The binder in this study covered a mostly helical face of a sulfotransferase family protein from Planctomycetaceae. A strip of hydrophobic and aromatic side chains ran along that face, with a loop on one side and a partly charged helix on the other. Every structure and binding verdict here came from computation, not experiment.

Target sequence: MKIFKVGFDKAGTASLHQALKQLGYRSMHQYQREEEILKQLILDKRHSDLEQFDAFVDGNWGQHIEVILEHFPDAFLIFTMRDREKWIQSRIINALSNRYFQKPGLTEINTIKWGEMYDQHLQSVRQKLTSHTRYLEINIPNGEGWEKLCPFLNVSAPETPFPRVNTAENHLENILRAKQRKG

Starting binder, a 66-residue minibinder: QFSEEQKELIDRLVRLFALLMNGEDPSSDVVKEFKDALKEMFSKFNLEQLSRAFKIIEKKMDELLQ

In the starting model, the binder's first helix laid F17 and M21 against target Y100 and F101. Its second helix placed V31 on target L176 and F42 on target Q89, I92 and I93. Its third ran from target I88 and T111, past I92 and L96, to R99 and Y100. Each step made one or two replacements in the template, meaning the best design up to that point.

## Step 1: M61V

Against the starting template, M61V was predicted to bind better. Binder M61, in the third helix, had rested on target Y100, and valine did the same. A short, branched side chain may have covered the ring with less flexibility to give up than methionine, though the unchanged contact did not establish a cause. M61V was carried forward.

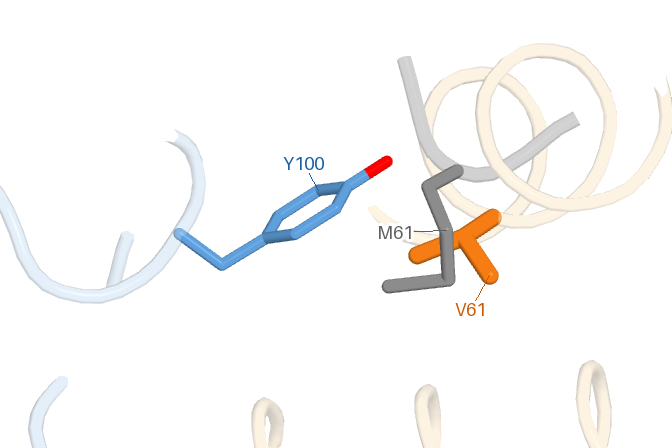
M61V beside target Y100, with the old side chain in gray, the new one in orange and target residues in blue. Here and below, any dashes link polar atoms that lie close in one sampled model; the text counts only contacts that most of the models share.

## Step 2: L50F

My read on L50F was a large probable loss of affinity. Binder L50, in the third helix, had lain against target I92, whereas the phenylalanine variant could not be placed reliably on the target. Both residues are hydrophobic, so the likelier problem was fitting a broad, rigid ring into the space leucine had occupied. The template kept L50.

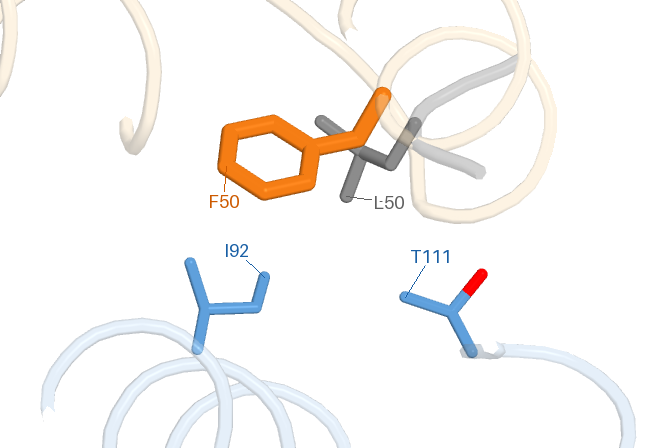
L50F with target I92 and T111.

## Step 3: P26D + F54L

When P26D + F54L was introduced, the modelled complex was much weaker. Binder P26, in a loop, had touched target Q180, while aspartate found no lasting partner. In the third helix, F54 had spanned target I92, L96 and I109, and leucine no longer reached L96. Binder L50 also left I92, and S51 lost its hydrogen bond to the backbone of target T111. Thinner hydrophobic packing was a plausible cause, but the loop replacement could have contributed too. Neither was kept.

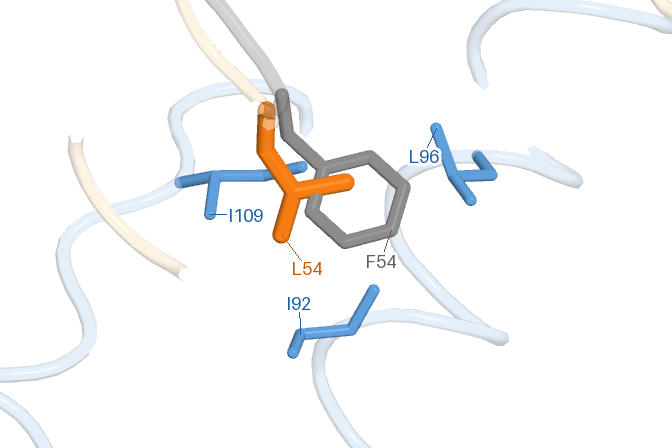
F54L with target I92, L96 and I109.

## Step 4: F42I

F42I left predicted affinity far below the template's. Binder F42, in the second helix, had covered target Q89, I92 and I93; with isoleucine, no dependable binding arrangement emerged. Isoleucine is shorter and branches next to the backbone, so it probably could not supply the reach and flat surface of the ring. F42 stayed.

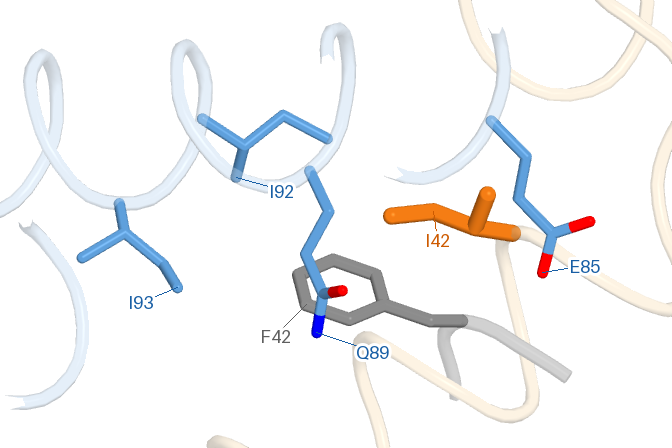
F42I with target E85, Q89, I92 and I93.

## Step 5: F54V

Incorporating F54V was expected to reduce affinity. Valine held on to target I109 but gave up I92 and L96, and binder S51 again lost its bond to the T111 backbone. A new salt bridge from binder E58 to target R99 did not make up the difference. This single replacement supported the inference that position 54 needed enough bulk to bridge the target's helix and loop. Valine was smaller than the leucine of step 3 yet cost less, so either P26D had mattered there or size was not the whole story. F54 was retained.

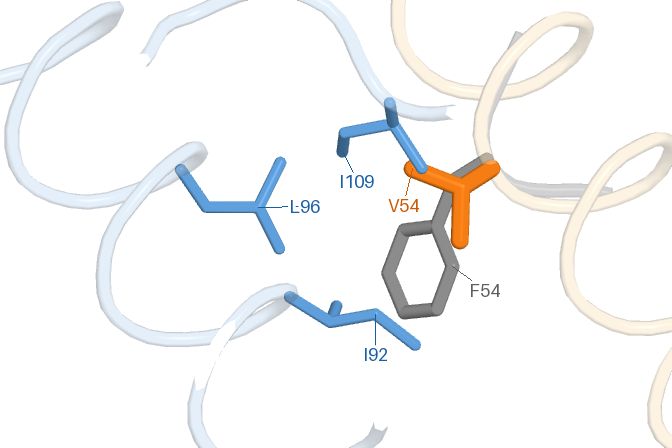
F54V with target I92, L96 and I109.

## Step 6: L19Y

Compared with the template, L19Y came out about equivalent in predicted binding. Neither leucine nor tyrosine at this first-helix position made a persistent contact with the target, which probably explained the indifference. Binder D25 picked up a contact with target Q180, to no evident benefit. The replacement was not adopted.

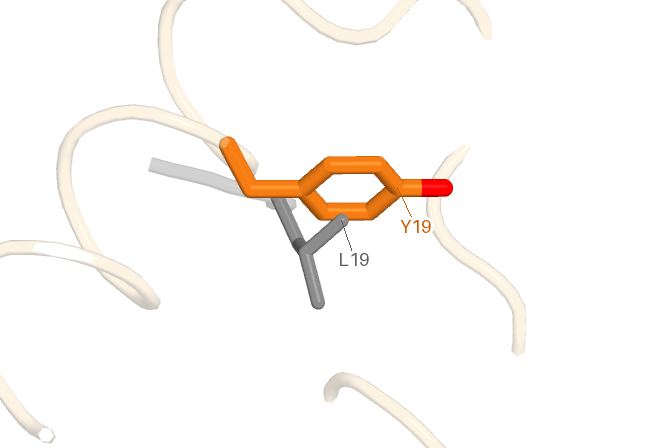
L19Y, with no target residue near enough to be drawn.

## Step 7: F17W

I read F17W as probably making no real difference to affinity. In the first helix, tryptophan met target L96 and Y100 as phenylalanine had, but the binder shifted on the target. Binder L38 gained contact with L96, and E58 formed a salt bridge with R99. Meanwhile, binder K35 left target E169, L50 left I92, and S51 lost its bond to the T111 backbone. The larger ring seemed to be accommodated through a trade of contacts. The template kept F17.

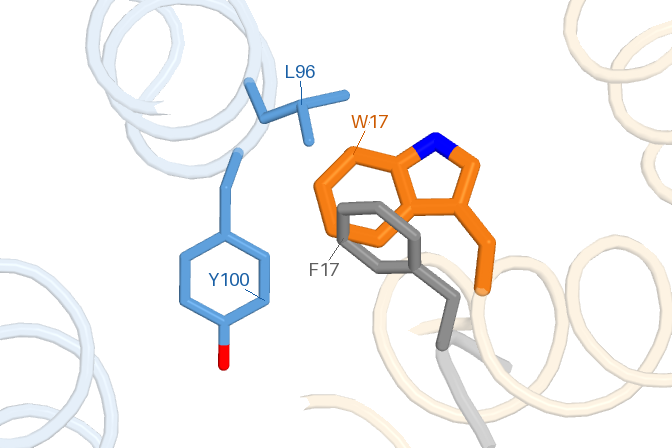
F17W with target L96 and Y100.

## Step 8: L47Y + L50M

With L47Y + L50M, the complex was predicted to be far weaker. Binder L47, in the third helix, had sat on target I88 and hydrogen-bonded through its own backbone to T111. Tyrosine preserved both interactions, leaned on T111 and added a hydrogen bond to target R84. Methionine at 50, however, only grazed I92 and T111, and binder S51 lost its bond to the T111 backbone.

New contacts from binder M21 to target R99 and from L38 to L96 did not rescue the design. Looser packing at 50 would fit step 2, but crowding by the tyrosine could not be excluded. Both replacements were dropped.

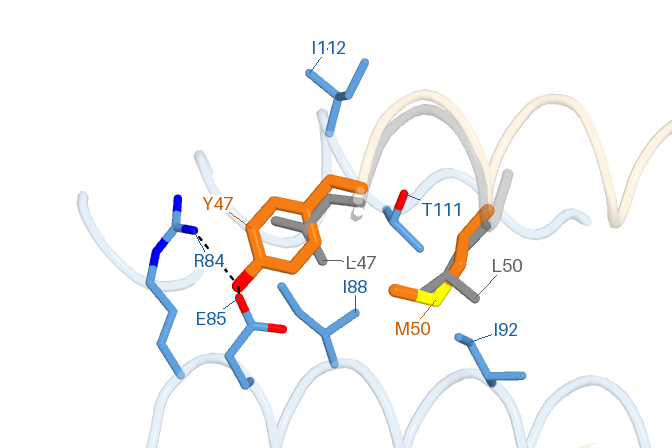
L47Y + L50M with target R84, E85, I88, I92, T111 and I112.

## Step 9: F34Q + L47R

F34Q + L47R sharply diminished predicted affinity, and the binder's placement became uncertain. Binder F34, in the second helix, had no stable target contact in this template, though glutamine might have disturbed the binder's own packing. Arginine at 47 put a positive charge where leucine had met hydrophobic I88, near target R84. Either replacement could have been responsible, and neither went forward.

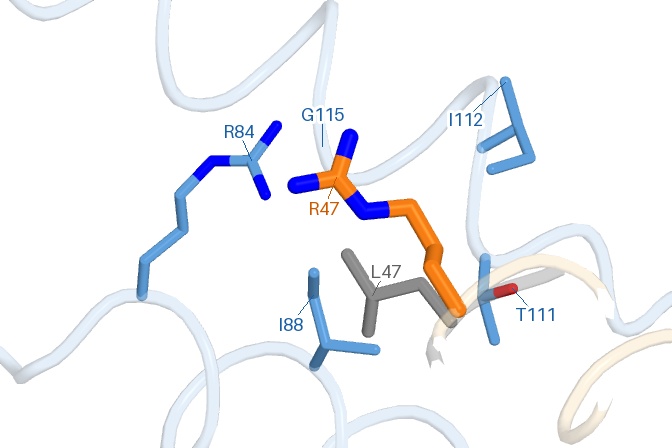
L47R, laid onto the earlier design's pose, with target R84, I88, T111, I112 and G115.

## Step 10: L47I

Incorporating L47I left expected affinity essentially unaltered. Isoleucine kept the contact with target I88 and the backbone hydrogen bond to T111, and also lay against E85 and T111. Elsewhere, the backbone of binder P26 bonded to target Q180, and E58 paired with R99. These additions brought no clear gain, but the site apparently accepted another aliphatic residue of leucine's size. L47 remained.

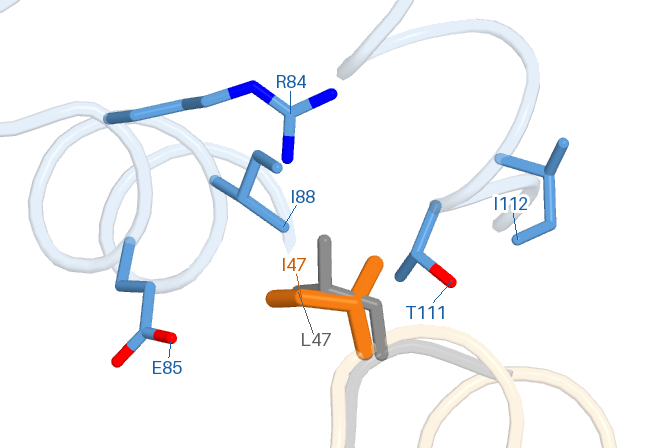
L47I with target R84, E85, I88, T111 and I112.

## Step 11: V31I + E58Y

Set against the template, V31I + E58Y was predicted to bind better. In the second helix, isoleucine kept valine's contact with target L176 and extended to R177. In the third, binder E58 had lain against target R99 and Y100, with its backbone hydrogen-bonded to Y100. Tyrosine preserved all of this, reached L96 and I109, and added a hydrogen bond to the backbone of target T107.

An aromatic ring with a polar tip plausibly suited a hydrophobic patch edged by exposed loop backbone. Position 58 showed the larger change in contacts, but neither replacement was tested alone, so the credit stayed with the pair. Both entered the template.

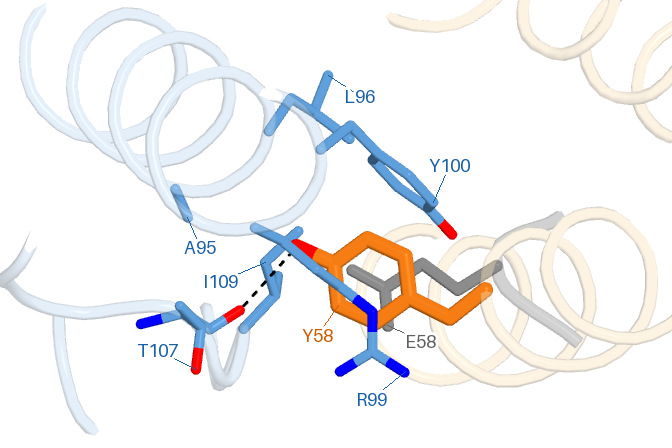
E58Y with target A95, L96, R99, Y100, T107 and I109.

## Step 12: S51H

My reading of S51H was that affinity probably stayed about the same. Binder S51, in the third helix, had hydrogen-bonded to target T111, including its backbone. Histidine instead rested on N110 and I112 and bonded to T111 through its own backbone. The added packing may have offset the loss of serine's hydroxyl. The template kept S51.

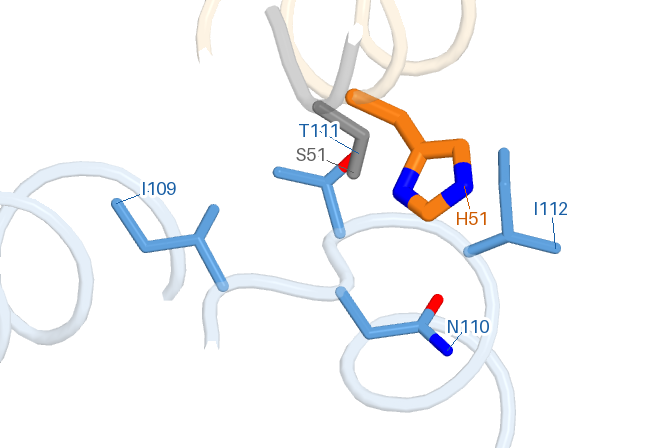
S51H with target I109, N110, T111 and I112.

## Step 13: F42L + S51R

Once F42L + S51R was introduced, the computed complex was much weaker. Leucine at 42 touched target Q89 and I92 but fell short of I93. Arginine at 51 lay on N110 and I112, as histidine had, but made no hydrogen bond to T111. Binder I31 lost target R177 and L50 lost I92, while M21 gained R99. Step 4 made the missing ring a reasonable suspect, although arginine may have shared the blame. Neither replacement was retained.

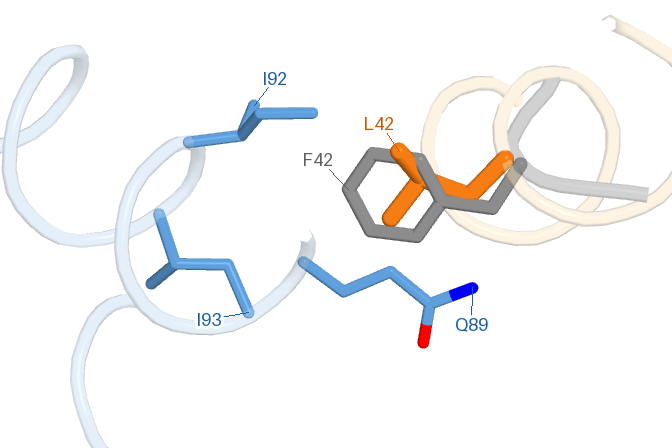
F42L with target Q89, I92 and I93.

## Step 14: N22S + L50H

Predicted affinity dropped steeply with N22S + L50H. Position 22, in the binder's first helix, had no regular target contact as either asparagine or serine. Histidine at 50 still met target I92 and also touched T111, so lost contacts did not explain the result. A polar ring may have fitted poorly against I92, in keeping with the other setbacks involving L50, though an effect of N22S was not ruled out. The pair was set aside.

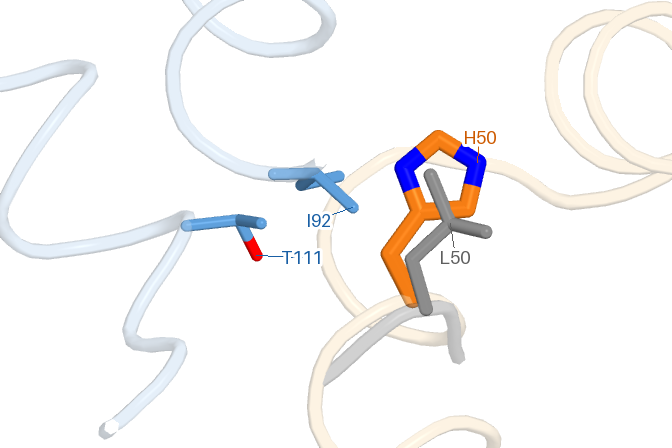
L50H with target I92 and T111.

## Step 15: K39R

Incorporating K39R was not expected to change affinity appreciably. Binder K39, in the second helix, had no consistent target partner, and arginine merely brushed target E169. Binder L38 gained contact with target L96, while F34 lost the contact it had with L176 in this template. Exchanging positive residues at the rim seemed to matter little, and K39 stayed.

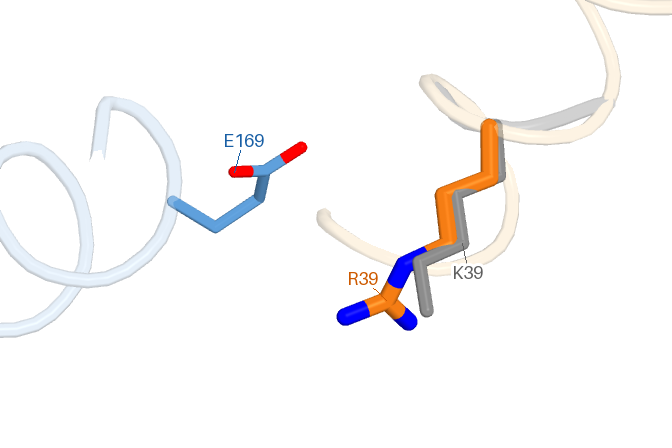
K39R with target E169.

## The final design and what the target wanted

The best design was the template from step 11, carrying V31I + E58Y + M61V. It was predicted to bind far better than the starting binder, with a confidently modelled interface.

Final sequence: QFSEEQKELIDRLVRLFALLMNGEDPSSDVIKEFKDALKEMFSKFNLEQLSRAFKIIYKKVDELLQ

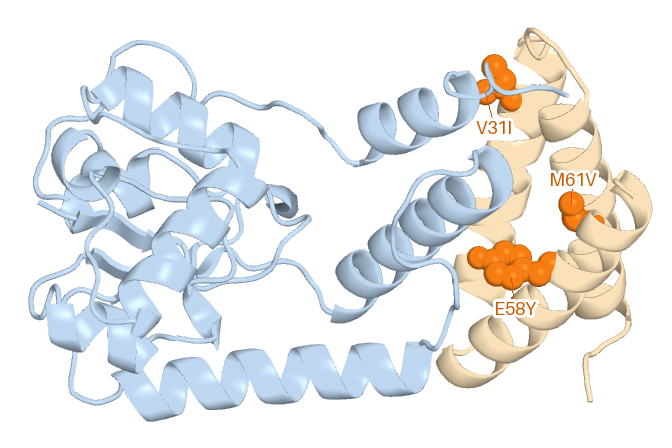
The whole final complex, with the target in pale blue, the binder in pale orange and side chains that differ from the start as orange spheres.

The predictions favored close hydrophobic packing around target I92, I93, L96 and I109. That meant phenylalanine at binder 42 and 54 and leucine at 50. Single replacements supported each choice, and every design that altered one of them fared worse. At binder 47, leucine or isoleucine suited target I88, and the backbone bond to T111 persisted with either.

Around target Y100, the predictions favored a compact valine at binder 61 and an aromatic residue at 17, where tryptophan offered no advantage. They also favored tyrosine at 58, reaching the T107 backbone, together with isoleucine at 31 on L176 and R177. Serine or histidine served at binder 51. Salt bridges from binder K35 to target E169 and E173, and from D62 to R99, bordered the final interface, but their value went untested.

The replacements to avoid were smaller aliphatic residues at binder 42 or 54 and rings at 50. Methionine at 50, tyrosine or arginine at 47, and arginine at 51 remained suspect, having appeared only in unsuccessful pairs. Replacements at 19 and 39 brought no predicted gain, and extra contacts alone were an unreliable guide to a better design.